# Mutating a nanobody against a pentapeptide repeat protein

A phenylalanine with a tyrosine on one side and a proline on the other is the most distinctive residue of this site. It lies in a loop that leads into a short helix, near the C-terminal end of a pentapeptide repeat-containing protein from Mariprofundus. The sequence used here may be just one domain of that protein.

Target: MEDVTDNPLKKKICRLLQDGMVEEVNTLLAGRDVFSLAGANLRSANLQGLHANGIDFSNAYFRSANLKGLDMRSCTLEGASLHGAKIAGTYFPEELMPDEILLSVSHGTRLRYR

Starting nanobody (VHH): QVQLQESGGGLVQAGGSLRLSCAASGRSSIPNLMGWYRQAPGKERELVATITSGGSIKYADSVRGRFTIARDNAKNTVYLQMNSLNPEDTAVYYCNAMLFDPRLRMFDEYWGQGTQVTVSS

Every structure and outcome below came from computational prediction, and none was measured in the lab. Residues are numbered sequentially along each chain, without an antibody numbering scheme.

In the starting model, the nanobody's CDR3 ran along the target's loop from Ile87 to Leu96 and reached the helix at Pro98, Ile101 and Leu102. CDR1 and CDR2 also touched that helix. A script chose the mutations, all in the binder, and each variant was built on and compared with the working design, the best one up to that point.

## N32I/F100L

N32I/F100L gave a large predicted loss. Asn32 in CDR1 had grazed the target's Pro98 and Leu102, and Phe100 in CDR3 had rested on that same proline. The variant could not be placed reliably, so its contacts are unknown. Losing an aromatic face against the proline ring is one possible cause.

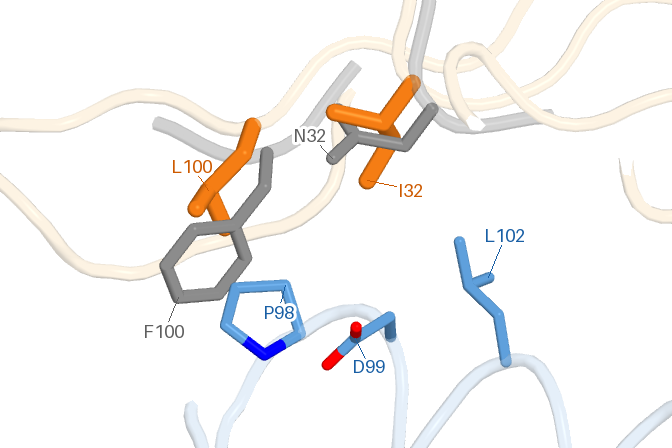
N32I/F100L near the target's Pro98, Asp99 and Leu102, with old side chains in gray, new ones in orange and target residues in blue. The close-ups each come from a single predicted structure, whose polar contacts are dashed; the text goes by what most predictions agree on, which may be fewer bonds.

## N32F/R105N

With N32F/R105N, predicted binding was weaker. Phe32 settled against the target's Pro98, Asp99 and Leu102, although the binder's neighboring Leu33 lost Leu102. In CDR3, Asn105 kept the arginine's hydrogen bonds to the target backbone at Phe92, Pro93 and Leu96, but no longer lay along Pro93 and Glu94. The shorter side chain may have covered the loop less well.

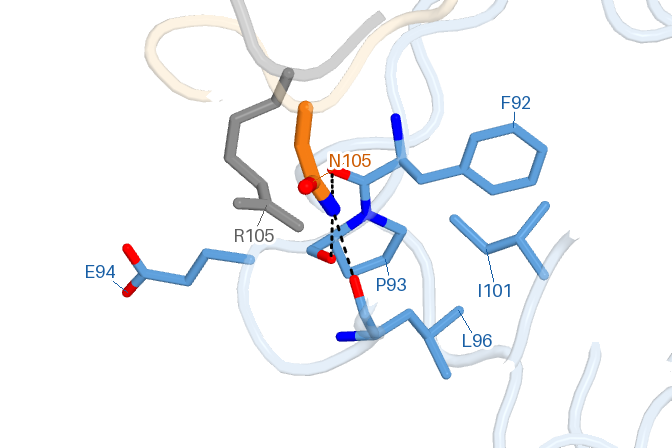
R105N beside the target's Phe92, Pro93, Glu94 and Leu96.

## S56A/F107V/E109K

S56A/F107V/E109K ranked far lower, and no dependable binding mode emerged. Ser56 in CDR2 had made no lasting contact, and Glu109 in CDR3 had leaned on the target's Ala88. The binder's Phe107 had nestled among the target's Ile87, Phe92, Pro98, Ile101 and Leu102. Valine was probably too small for that hydrophobic pocket, though the charge reversal at 109 may have contributed.

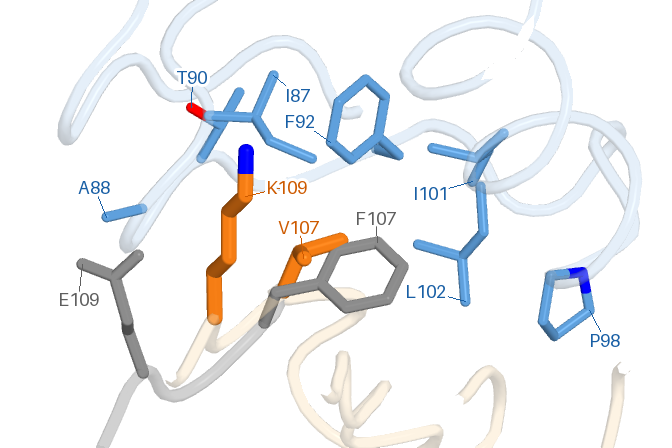
F107V and E109K with the target's Ile87, Ala88, Phe92 and Leu102.

## M98W/F100Q/E109V

The predicted effect of M98W/F100Q/E109V was strongly negative. At the base of CDR3, Trp98 kept methionine's contact with the target's Ile87 and added Leu102 and Val105. However, Gln100 only brushed the target's Pro98, Val109 let go of Ala88, and the binder's Arg105 lost much of its hydrogen bonding to the loop. New contacts farther along the helix apparently did not compensate.

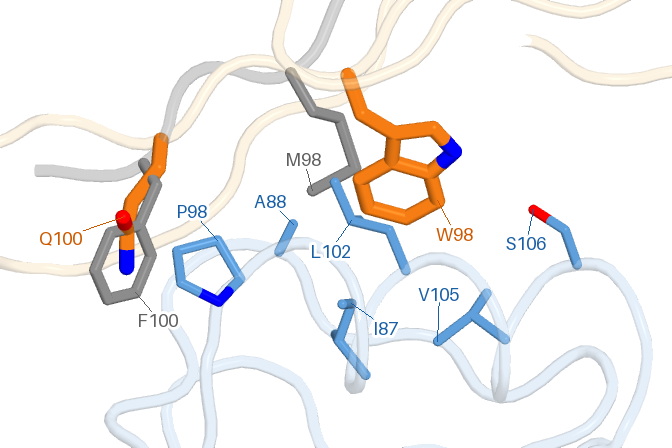
M98W and F100Q near the target's Ile87, Pro98, Leu102 and Val105.

## S53V/F100W

S53V/F100W was predicted to boost binding, and it became the working design. Position 53 in CDR2 stayed clear of the target before and after. Where Phe100 had reached only the target's Pro98, Trp100 also covered Phe92 and Ile101, while the binder's Phe107 gave up Phe92. The larger indole, bridging loop and helix, was the likely source of the gain, although it was not tested alone.

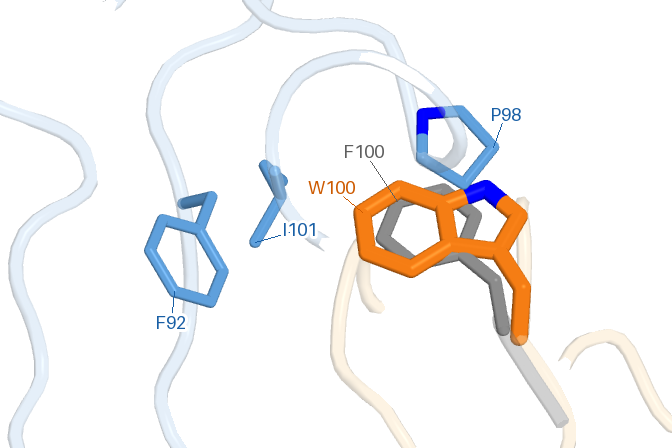
F100W against the target's Phe92, Pro98 and Ile101.

## L33K/W100Y/M106T

L33K/W100Y/M106T ranked lower. Lys33 still lay against the target's Leu102, but put a charged group near a greasy surface. Thr106 in CDR3 kept methionine's contact with the target's Tyr91 and formed hydrogen bonds to the backbone of Gly89 and Thr90. Tyr100 reached only Pro98, and its reduced coverage may have outweighed those new bonds.

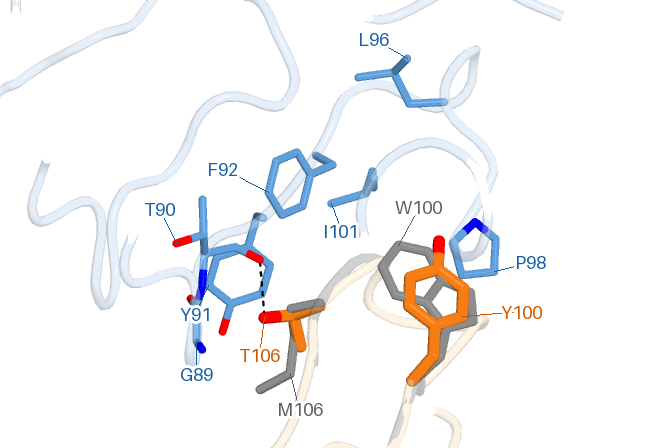
M106T and W100Y with the target's Gly89, Thr90, Tyr91 and Pro98.

## S56V

S56V alone brought a predicted gain and was carried forward. Serine had just skimmed the target's His107, whereas valine lightly touched Leu103 and Ser106 as well. These contacts were faint, but a small nonpolar group plausibly suited this end of the helix better than a hydroxyl.

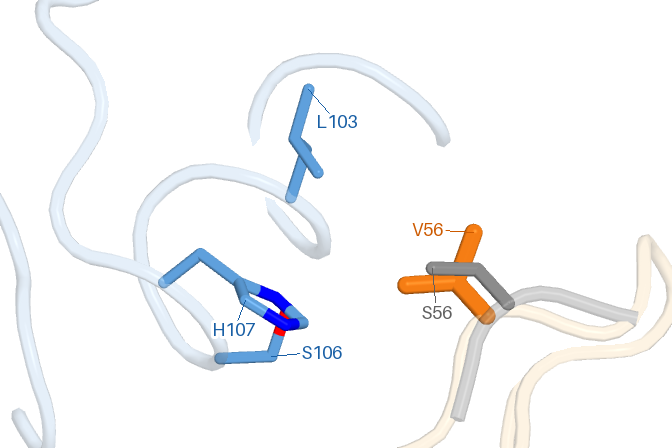
S56V beside the target's Leu103, Ser106 and His107.

## N32M/W100R/L104R

For N32M/W100R/L104R, predicted binding was much weaker. Met32 sat more firmly on the target's Pro98 and Leu102 than asparagine had. Arg100, however, lost Phe92 and Ile101, and Arg104 in CDR3 scarcely met Tyr91, where leucine had rested. The binder's Arg105 shed several hydrogen bonds and came close to the target's like-charged Arg73. Extra positive charge seemed a poor match for this largely nonpolar patch.

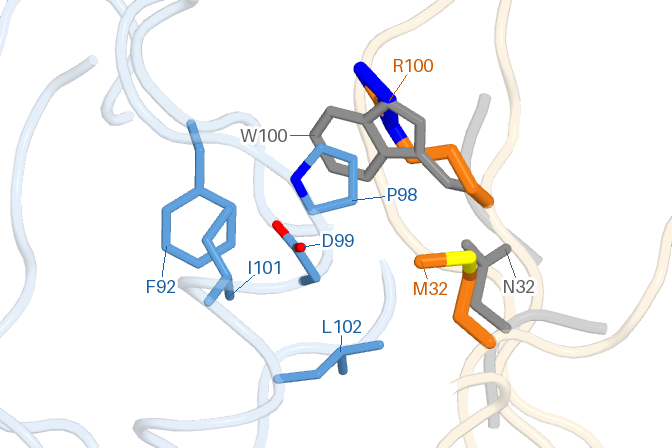
W100R and N32M near the target's Phe92, Pro98, Ile101 and Leu102.

## K58I/R105A

K58I/R105A was predicted to diminish binding. In CDR2, Ile58 kept the contact with the target's Ser106 but could not make lysine's hydrogen bond to His83. The backbone of the binder's Ile57 also lost its bond to His107. Ala105 retained only the main-chain pairing with the target's Phe92. Both mutations removed hydrogen bond donors, so either could explain the loss.

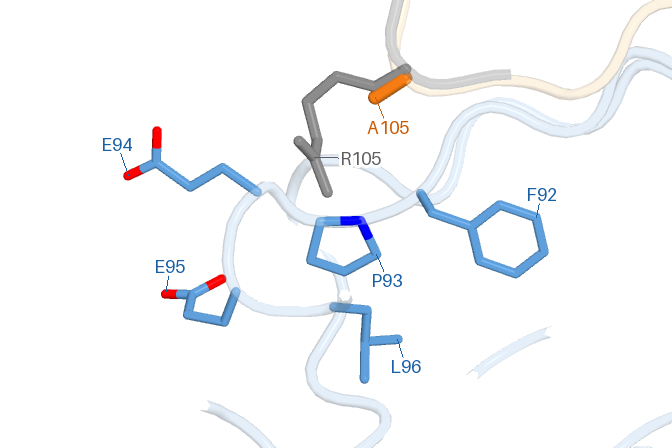
R105A along the target's loop from Phe92 to Leu96.

## S28I

S28I left predicted binding essentially unchanged and was not kept. Neither serine nor isoleucine at this CDR1 position engaged the target. A new contact between the binder's Thr52 and the target's Leu102 made no evident difference.

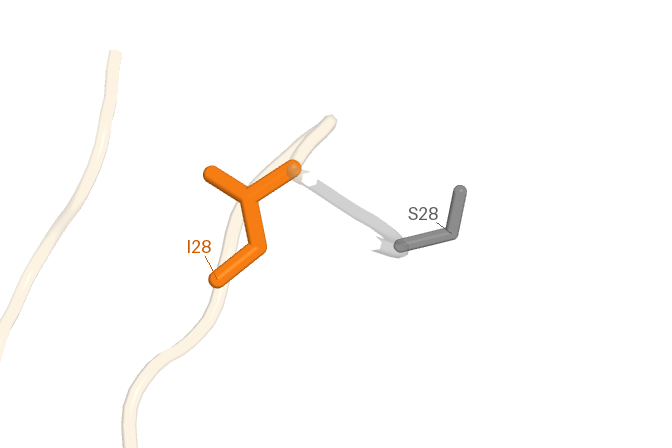
S28I, with no target residue near enough to be drawn.

## L104V/R105L/M106I

L104V/R105L/M106I produced a large predicted loss. Val104 hardly reached the target's Tyr91, although Ile106 covered Gly89, Thr90 and Tyr91. Leu105 kept the main-chain pairing with Phe92 and touched Glu94, but its side chain had nothing to donate to the loop's carbonyls. The binder's Trp100 also slipped off Phe92. Nonpolar contact seemed an inadequate substitute for the arginine's hydrogen bonds.

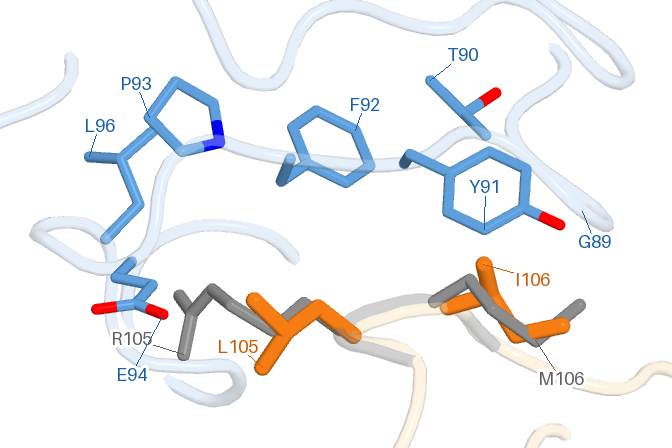
R105L and M106I along the target's loop from Gly89 to Glu94.

## W100V/L104F/F107L

W100V/L104F/F107L ranked far lower. The prediction settled on no trustworthy arrangement, so whether Phe104 could stack on the target's Tyr91 remained unknown. Both aromatic rings that had covered the target's Pro98 and Ile101 were replaced by smaller aliphatic groups, probably leaving the pocket underfilled.

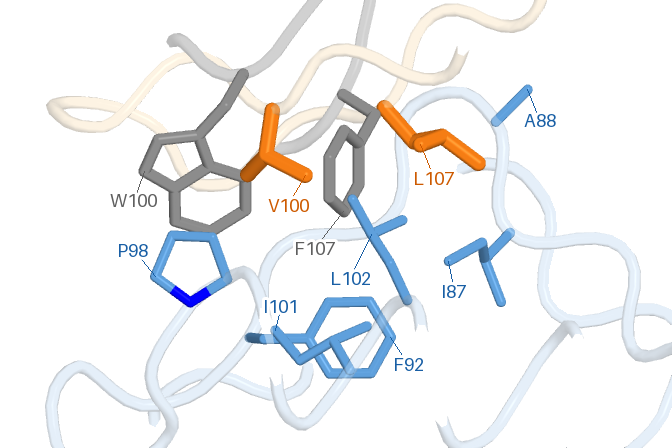
F107L and W100V with the target's Ile87, Phe92, Pro98, Ile101 and Leu102.

## V56N/W100F

The predicted effect of V56N/W100F was negative. Asn56 grazed the target's Leu103 and His107 but missed Ser106. Phe100 touched only Pro98, and the binder's Phe107 regained Phe92. The result fitted a preference for valine and tryptophan at these positions without showing which mattered more.

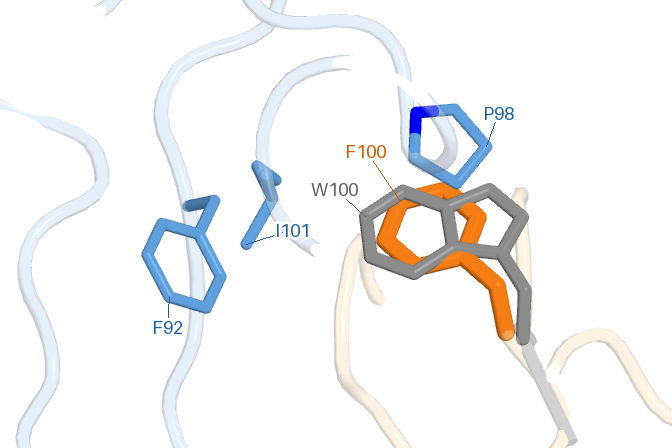
W100F against the target's Phe92, Pro98 and Ile101.

## F107P

F107P by itself made predicted binding far weaker, and the complex could not be modelled with confidence. Proline removed the ring that had sat among the target's Ile87, Pro98, Ile101 and Leu102. It also lacks a backbone NH, which could have broken the main-chain pairing with Gly89.

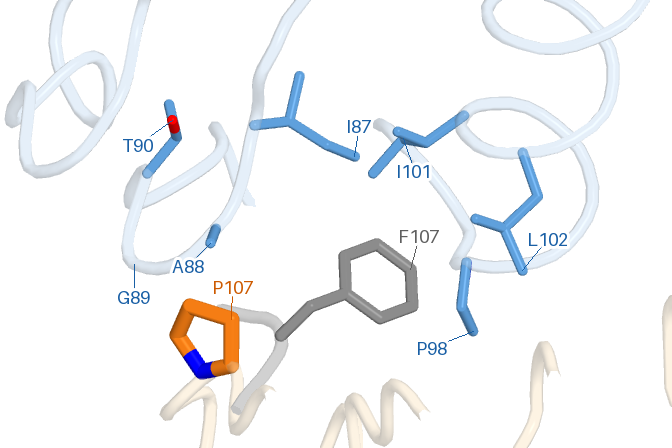
F107P, laid onto the earlier design's pose, near the target's Ile87, Gly89, Ile101 and Leu102.

## S28T/L104D/M106L

S28T/L104D/M106L ranked about level with the working design, which stayed in place. Thr28 remained away from the target, Asp104 still lay against the target's Tyr91, and Leu106 reproduced methionine's contacts with Gly89 and Tyr91. That even aspartate fitted suggested position 104 did not need to be hydrophobic.

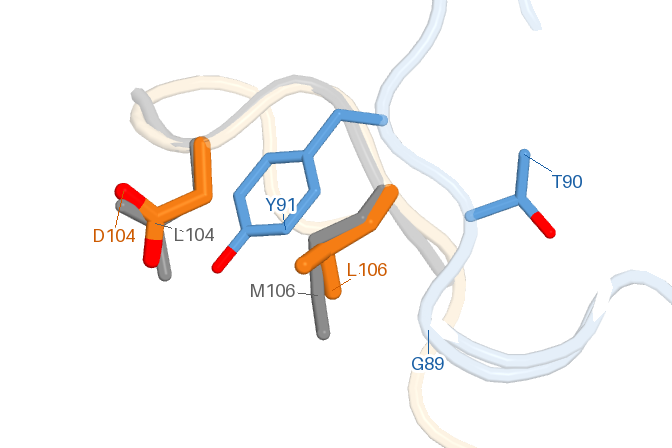
M106L and L104D beside the target's Gly89, Thr90 and Tyr91.

## F107T

F107T was predicted to diminish binding sharply. Threonine made new hydrogen bonds to the target backbone at Ile87 and Thr90 and touched Phe92, but it lost Pro98, Ile101 and Leu102. The nanobody shifted, and its Lys58 and Met98 left the target's Ser106 and Ile87, respectively. This single mutation was the clearest sign that added hydrogen bonds could not replace the ring's reach to the helix.

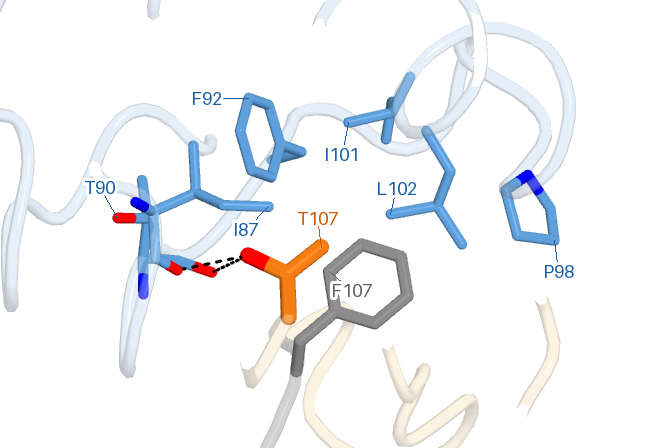
F107T among the target's Ile87, Thr90, Phe92, Ile101 and Leu102.

## K58V/M98V

A large predicted loss followed K58V/M98V. Val58 kept the target's Ser106 but lost the bond to His83, and Val98 fell short of Ile87 and Ala88. The binder's Ile57 lost its bond to His107, while Arg105 released Pro93 and Leu96 and ended up against the target's positively charged Arg73. The two shorter side chains may have unsettled the wider interface.

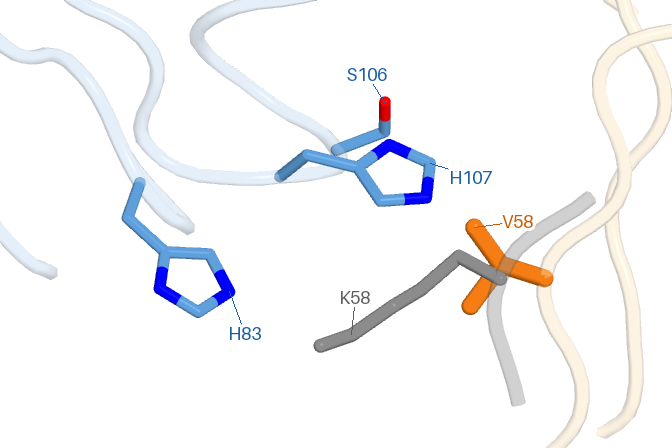
K58V near the target's His83, Ser106 and His107.

## K58H/W100Y

Predicted binding was weaker with K58H/W100Y. His58 lost the bond to the target's His83 and only skimmed Ser106, while Tyr100 again reached just Pro98. The binder's Ile57 and Arg105 lost hydrogen bonds too. Neither replacement appeared to have the reach of the residue it displaced.

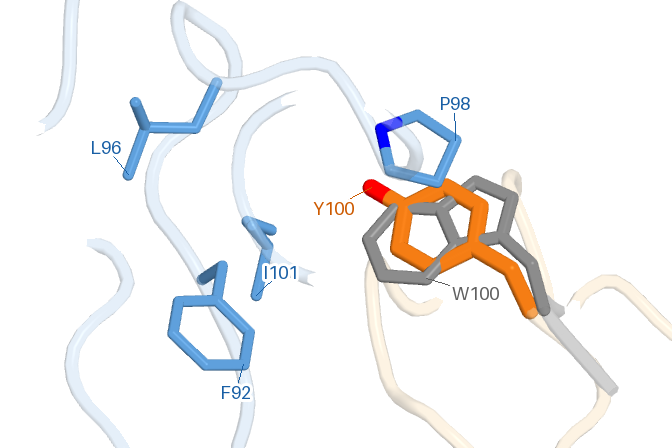
W100Y with the target's Phe92, Leu96, Pro98 and Ile101.

## I30T/M98L/D108N

I30T/M98L/D108N ranked higher and became the working design. Positions 30 in CDR1 and 108 in CDR3 made no steady contact before or after. Leu98 only brushed the target's Ile87 and Leu102, where methionine had rested on Ile87 and Ala88. Meanwhile, the binder's Thr52 met Leu102 and Val56 settled onto Leu103. CDR2 may have seated better, but the mutated residues' own contacts did not explain the gain.

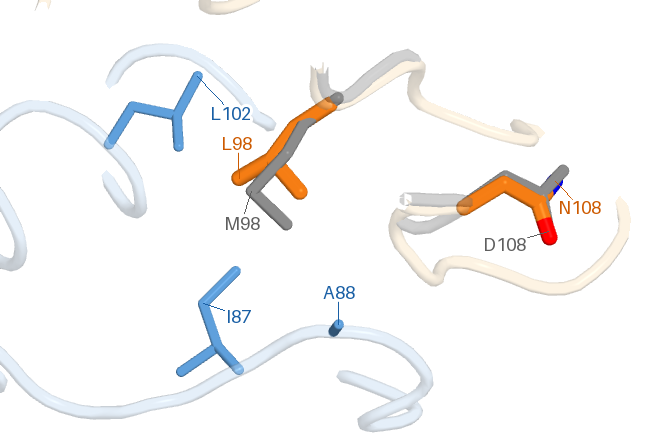
M98L and D108N near the target's Ile87, Ala88 and Leu102.

## The final design and what the target wants

The best design overall carried I30T/S53V/S56V/M98L/F100W/D108N. It ranked far higher than the start and had a confidently predicted interface.

Final nanobody: QVQLQESGGGLVQAGGSLRLSCAASGRSSTPNLMGWYRQAPGKERELVATITVGGVIKYADSVRGRFTIARDNAKNTVYLQMNSLNPEDTAVYYCNALLWDPRLRMFNEYWGQGTQVTVSS

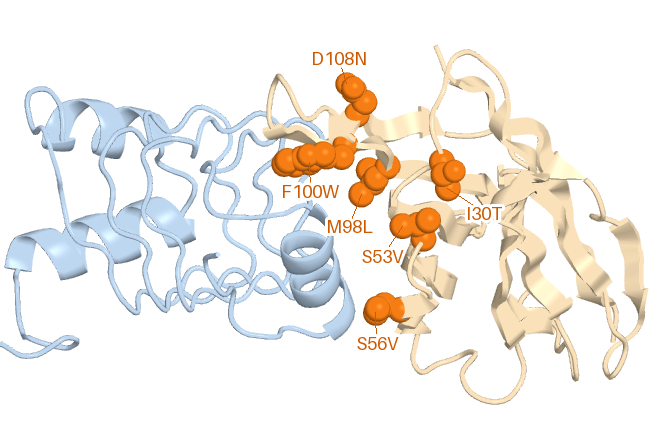
The whole final complex, with the target in pale blue, the binder in pale orange and side chains that differ from the start as orange spheres.

Above all, the predictions favored two large aromatics in CDR3. Phe107 filled the pocket formed by the target's Ile87, Pro98, Ile101 and Leu102, and Trp100 spanned Phe92, Pro98 and Ile101. They also favored arginine at binder position 105, donating hydrogen bonds to the target's loop backbone, alongside main-chain pairing with Gly89 and Phe92.

In CDR2, the preference was for a small nonpolar valine at 56, beside the target's Leu103, and a long donor at 58, where lysine reached His83. Binder position 28 was tolerant, 104 and 106 accepted aspartate and leucine together, and leucine was compatible with 98.

The predictions disfavored small side chains or proline at binder position 107. Every variant that replaced Trp100, Arg105 or Lys58 also ranked lower, as did the one that added arginines at 100 and 104, though all of these carried several mutations at once.